A binder for the head-tail adaptor protein of Desulfovibrionaceae had to solve a problem of mixed chemistry. The site combined helices, strands and loops, with hydrophobic side chains lying among charged ones. Burying the first kind is generally favorable, whereas taking water away from the second carries a cost.

The target sequence was: MNMRELITDPELGARTIDFERITETVDDKGRAVLVTVGDNAVGIIQPAPGEELERLPDADRGKDSIMVFITVRLTAGRDGEKPDRVLHDGRRYRVSLAEFWPGDDGYTKALAVLEEETPDA

The starting design, a helical minibinder of 74 residues, was: MEENEEILKELKEIVKKLLREKEKSPKSVVTKKEINELVYSLFELSDGIKKKADAEGFFEDAMKKVRKLMKKIR

Here is the predicted structure of the unmutated complex.
Amino acid sequence: MNMRELITDPELGARTIDFERITETVDDKGRAVLVTVGDNAVGIIQPAPGEELERLPDADRGKDSIMVFITVRLTAGRDGEKPDRVLHDGRRYRVSLAEFWPGDDGYTKALAVLEEETPDA
Amino acid sequence: MEENEEILKELKEIVKKLLREKEKSPKSVVTKKEINELVYSLFELSDGIKKKADAEGFFEDAMKKVRKLMKKIR
């Protein structure tokens, strides 16, 4: 038995998790713009336990947080990429930390923090 | 490693039995939150085995929680 078998088991709470990726593209005036693309995969969402909350960057501490185990790669953003966002209970959680474990039994373990509904500045 | 995987499978089945028992008996002393914490411990144990790090520590913690919950539901 492996992690992928655990996080796809409906009796343990596995379900389809909706998430968004942000992609850079070019508009009709040649300017770079960010486009949100939705997708989904099977996984588990749980409240983030205290031990995991201590791993968050200082800027993200104190925010409502979820822990996500999911069968696809999620990113917290690097090298110019924007972080993925997980949709849960009608709210958007920005991925703050993500660890991808490759292989046939691969999965992502991520911490995501509640994103405020403020318009992008 | 193979021994840890067999133990993990047994823990998974115990956790699933606890979830089923809670569904049948909502008034039981064991809360849904306590069972969900055990589910989290199961996931952390599997994650620790994948990393080959302190998997024994995670296993001990998970087993303590299982033993405590099993005593409550008897």

Every structure and binding outcome described here came from prediction, and nothing was measured. A script made each candidate by swapping binder residues in the best design so far. At first that was the starting design, which could not be placed on the target with confidence.

The first candidate had valine in place of Leu8 and leucine in place of Asn36, and predicted affinity fell. The swaps lay in the first and second helices, respectively. With no reliable binding geometry before or after, contacts could not explain the loss.

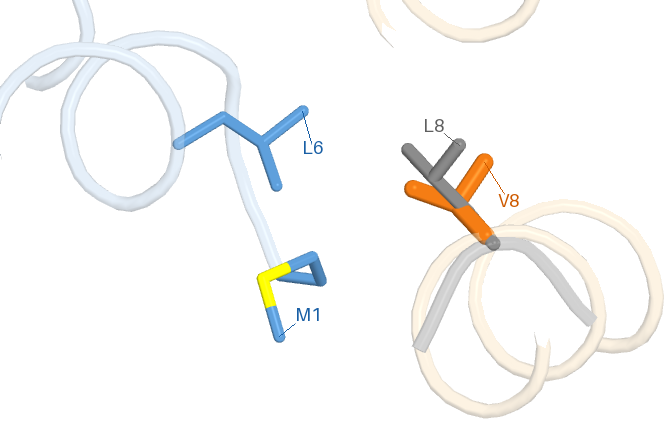
Valine (orange) in place of Leu8 (gray), with target Met1 and Leu6 in blue. Only one of the repeated predictions is pictured each time, with dashes for its possible hydrogen bonds; the text goes by what most predictions agree on, which may be fewer bonds.

Valine in place of Leu8, now paired with proline in place of Glu44, was also predicted to weaken binding. The binder's position remained uncertain. Valine and especially proline suit helices poorly, which may have mattered, but neither swap was tested alone.

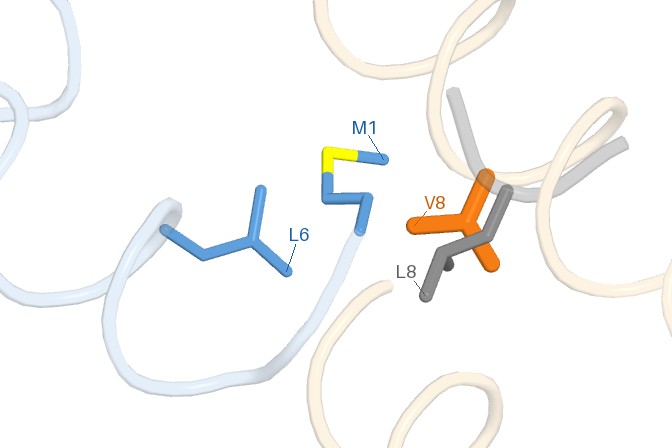
Valine in place of Leu8, with target Met1 and Leu6.

Aspartate in place of Lys50 left predicted affinity about the same. Reversing this charge on the second helix produced no dependable interface, and the swap was dropped.

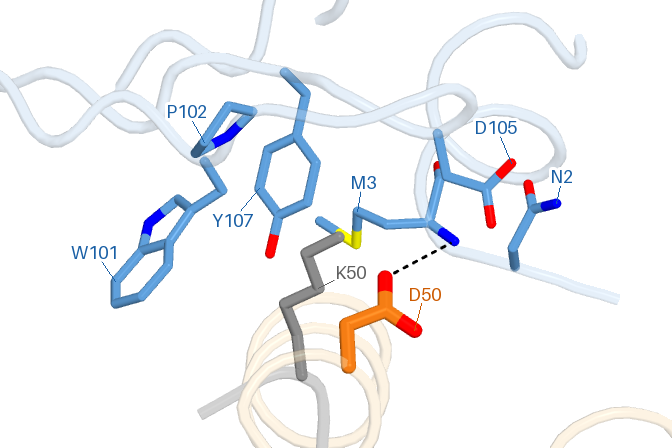
Aspartate in place of Lys50, with target Met3, Trp101, Asp105 and Tyr107.

With serine in place of Val39 and tyrosine in place of Glu44, predicted affinity hardly moved. The second helix lost a small hydrophobic group and gained an aromatic ring, yet found no definite position on the target.

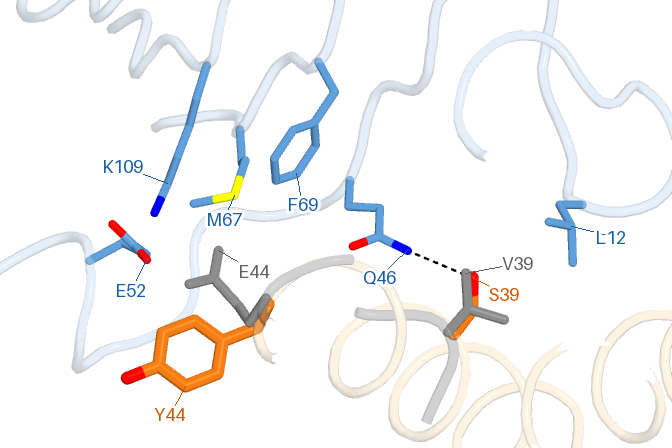
Serine in place of Val39 and tyrosine in place of Glu44, with target Leu12, Glu52 and Phe69.

A candidate combining alanine in place of Leu38, isoleucine in place of Phe59 and glutamate in place of Lys68 showed essentially unchanged predicted affinity. These swaps in the second and third helices left the placement unresolved, and the starting design stood.

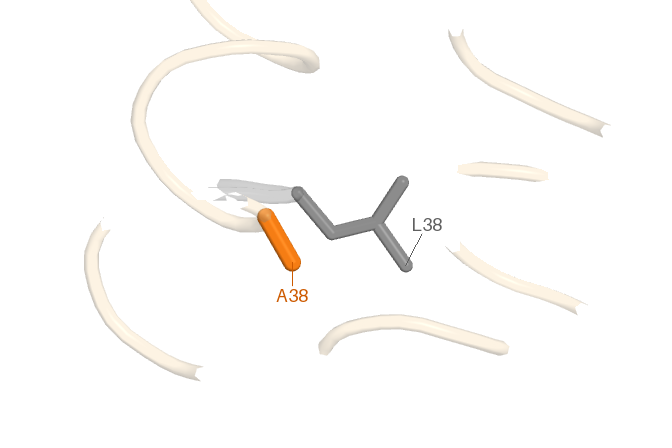
Alanine in place of Leu38, with no target residue near enough to draw.

Tyrosine in place of Lys12 was predicted to strengthen binding greatly. The binder now took a defined position, with this first-helix residue lying against target Met1, Leu6 and Leu12 and hydrogen bonding to target Asp9. Tyrosine probably suited the spot because its ring could cover a hydrophobic patch while its hydroxyl met the polar edge. This candidate became the best design so far.

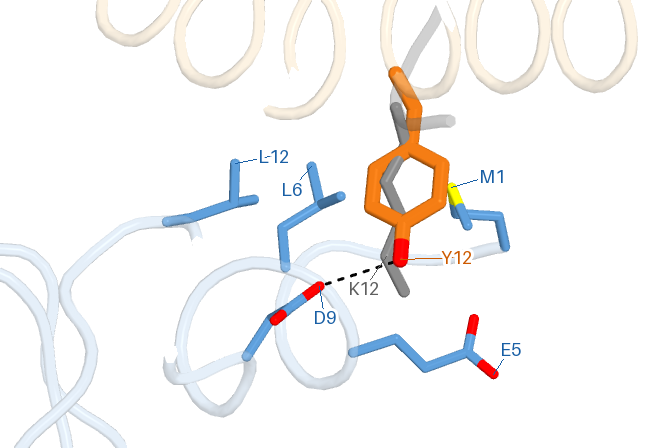
Tyrosine in place of Lys12, with target Met1, Leu6, Asp9 and Leu12.

With aspartate in place of Asn36 and leucine in place of Phe43, predicted affinity rose. On the second helix, Asn36 had only grazed target Gln46, whereas aspartate rested against it and formed a backbone hydrogen bond. Leucine kept the phenylalanine's contacts with target Leu6, Ile44 and Phe69 but gave up those with target Leu12 and Gln46. The smaller side chain may have let the helix settle closer, although the two effects could not be separated. Both swaps were kept.

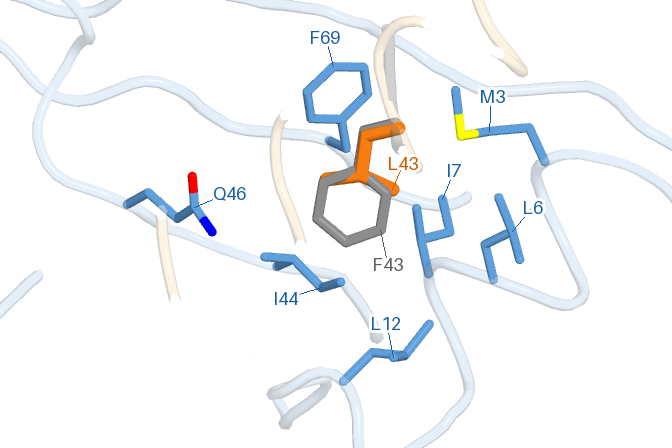
Leucine in place of Phe43, with target Leu6, Ile44 and Phe69.

Next came glutamine in place of Lys9, glutamate in place of Asp47 and alanine in place of Gly48, and predicted affinity increased. Binder position 9 still touched target Met1. Glu47 retained a salt bridge to target Lys109 and now also lay against it, but lost a hydrogen bond to target Tyr107 and sat near target Glu52 as well as Glu99. Binder Glu44 lost both its bridge to that lysine and its closeness to target Glu52, and binder Leu43 left target Ile44. These mixed changes gave no clear explanation, though Ala48, without steady target contact, may have stabilized the helix. All three swaps were carried forward.

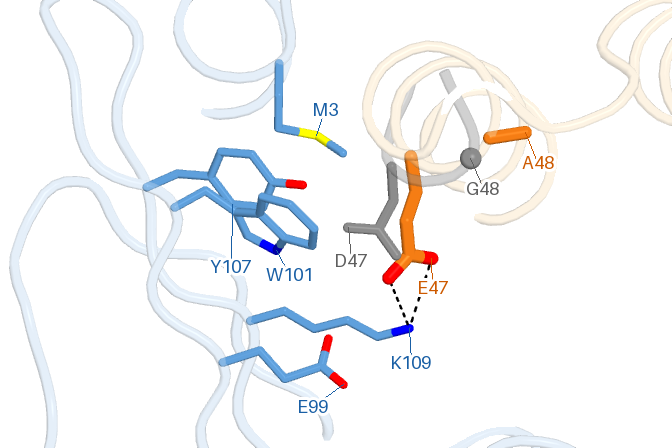
Glutamate in place of Asp47 and alanine in place of Gly48, with target Glu99, Tyr107 and Lys109.

Tested alone, alanine in place of Leu38 was predicted to weaken binding. Neither side chain touched the target consistently. However, binder Leu42, one helical turn away, lost contact with target Leu6 and Leu12, while binder Lys16, Arg20 and Lys50 gained contacts elsewhere. Leu38 plausibly supported the fold that presented its neighbor, and it was retained.

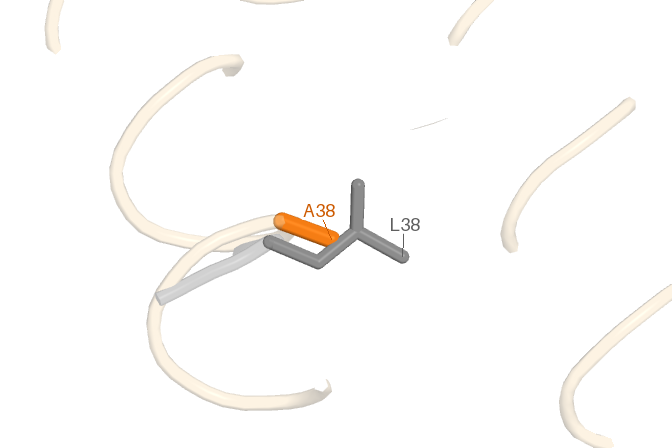
Alanine in place of Leu38, with no target residue within drawing range.

When a candidate carried arginine in place of Lys16 and valine in place of Lys51, predicted affinity fell sharply. Lys16 had formed salt bridges with target Asp9 and Glu11, and arginine kept only the latter. Valine still touched target Trp101, as Lys51 had, but removed a positive charge and was less suited to a helix. Either swap could have caused the loss, and neither was kept.

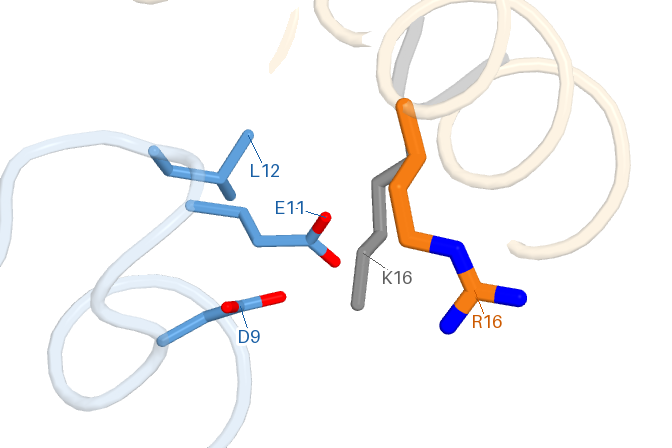
Arginine in place of Lys16, with target Asp9, Glu11 and Leu12.

Isoleucine in place of Leu19, together with alanine in place of Ser46, brought a large decrease in predicted affinity. Binder position 19 merely brushed target Glu11 and Leu12 with either side chain. Alanine stayed against target Met3 but lacked the hydroxyl that had hydrogen bonded to its backbone. Covering a backbone polar group without a partner is costly, making this a likely though unproven cause. The pair was discarded.

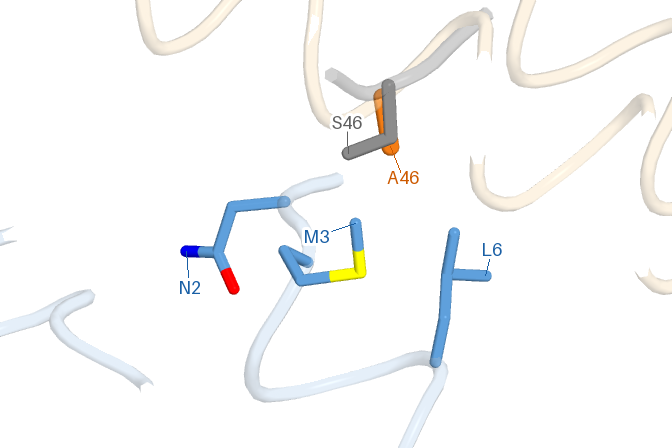
Alanine in place of Ser46, with target Asn2, Met3 and Leu6.

With asparagine in place of Asp36, asparagine in place of Tyr40 and arginine in place of Glu44, predicted affinity decreased. Tyr40 had covered target Pro49, Glu52 and Met67 and hydrogen bonded to that glutamate, but its shorter replacement scarcely reached the surface. Binder position 36 also lost its hydrogen bond to target Gln46. Arg44 turned a like-charge encounter with target Glu51 into a salt bridge, apparently too little compensation, and the candidate was set aside.

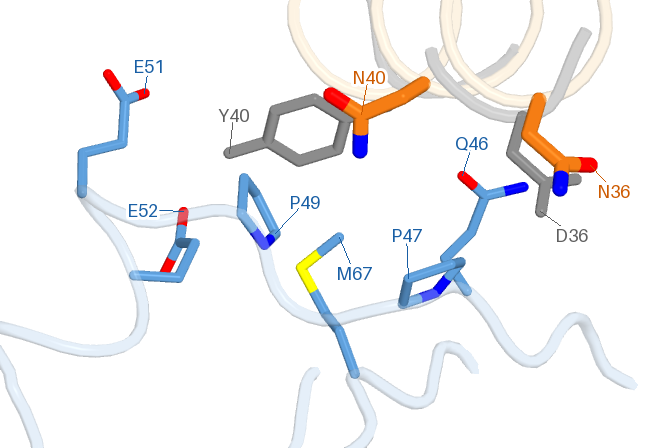
Asparagine in place of both Asp36 and Tyr40, with target Gln46, Pro49, Glu52 and Met67.

Serine in place of Met1 and lysine in place of Asp61 were together predicted to strengthen binding. The binder's first residue made no lasting target contact in either form. Asp61 on the third helix had made none either, but lysine formed a salt bridge with target Glu51. That pairing seemed the likelier source of the gain, although it was not isolated. Both swaps entered the best design so far.

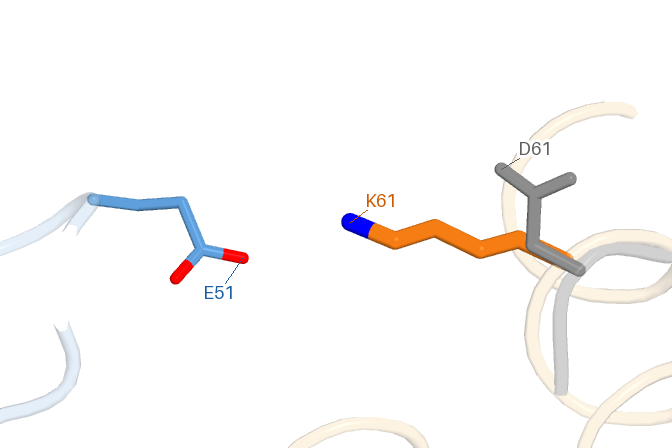
Lysine in place of Asp61, with target Glu51.

Another candidate had arginine in place of Gln9, proline in place of Tyr40 and isoleucine in place of Lys50, and its predicted affinity fell. Arginine preserved the contact with target Met1. Proline exchanged all the tyrosine's interactions for contact with target Gln46 and may have distorted the helix, since binder Asp36 let go of that glutamine and binder Leu43 left target Met3. Isoleucine touched target Trp101 and Tyr107 but forfeited the lysine's salt bridge with target Asp105. None was kept.

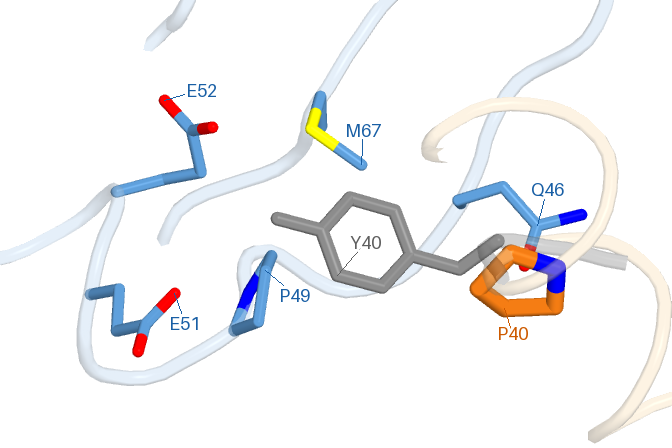
Proline in place of Tyr40, with target Gln46, Pro49, Glu52 and Met67.

Arginine in place of Tyr12 and proline in place of Leu42 were predicted to weaken binding severely. Both original residues had rested on target Leu6 and Leu12, and without them the binder could no longer be placed reliably. A charge over the hydrophobic patch, a disrupted second helix, or both could have been responsible. The swaps were rejected.

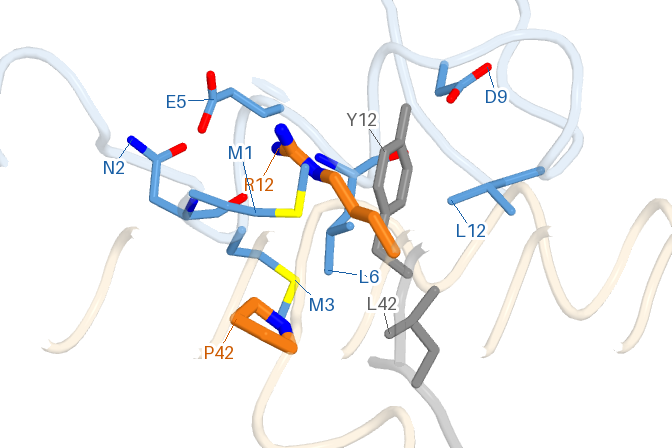
Arginine in place of Tyr12 and proline in place of Leu42, overlaid on the earlier design's pose, with target Leu6, Asp9 and Leu12.

With methionine in place of Leu19 and arginine in place of Glu47, predicted affinity decreased. Methionine made fuller contact with target Leu12. Arginine gained a salt bridge to target Glu99 and a hydrogen bond to target Tyr107, but put a positive charge beside target Lys109, which now paired with binder Glu44. It also touched target Met3, whose backbone hydrogen bond with binder Ser46 disappeared. The costs appeared to outweigh the gains, and neither swap was adopted.

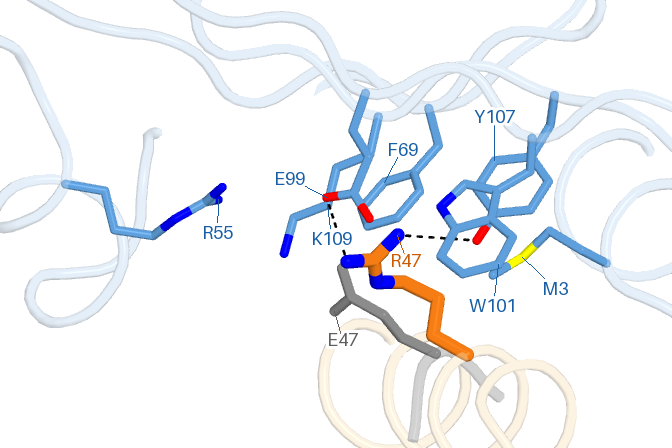
Arginine in place of Glu47, with target Met3, Glu99, Tyr107 and Lys109.

The best design overall carried Ser1, Gln9, Tyr12, Asp36, Leu43, Glu47, Ala48 and Lys61. Its interface was modelled with confidence, and its predicted affinity stood far above that of the start.

Its sequence was: SEENEEILQELYEIVKKLLREKEKSPKSVVTKKEIDELVYSLLELSEAIKKKADAEGFFEKAMKKVRKLMKKIR

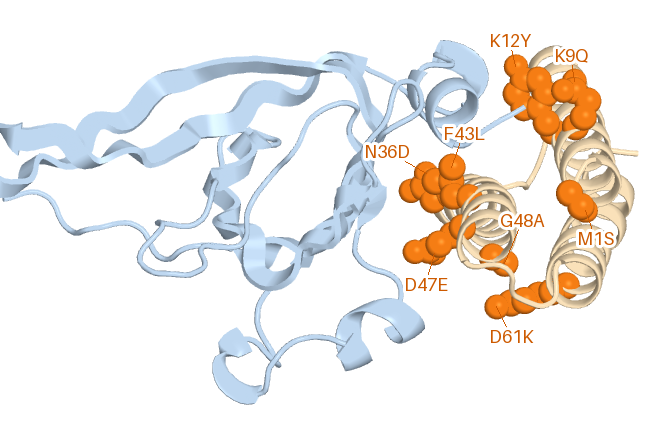
The whole final complex, with the target pale blue, the binder pale orange and side chains that differ from the start as orange spheres.

The predictions favored a hydrophobic center bordered by matched polar groups. The clearest preference was for tyrosine at binder position 12, spanning target Met1, Leu6 and Leu12 and reaching target Asp9. Aliphatic side chains at binder positions 39, 42 and 43 extended the cover as far as target Met3 and Phe69. Candidates with combined swaps also pointed to tyrosine at binder position 40 and a small hydroxyl at 46, with binder Asp36 holding target Gln46.

Around the edge, the favored design paired binder Lys16 with target Asp9 and Glu11, and binder Glu47 with target Lys109. Binder Arg20, Lys50, Lys51 and Lys61 met target Glu11, Asp105, Glu99 and Glu51, respectively. The predictions disfavored candidates that put proline in the second helix, trimmed binder Leu38 once the interface had formed, or gained a salt bridge while surrendering established hydrogen bonds.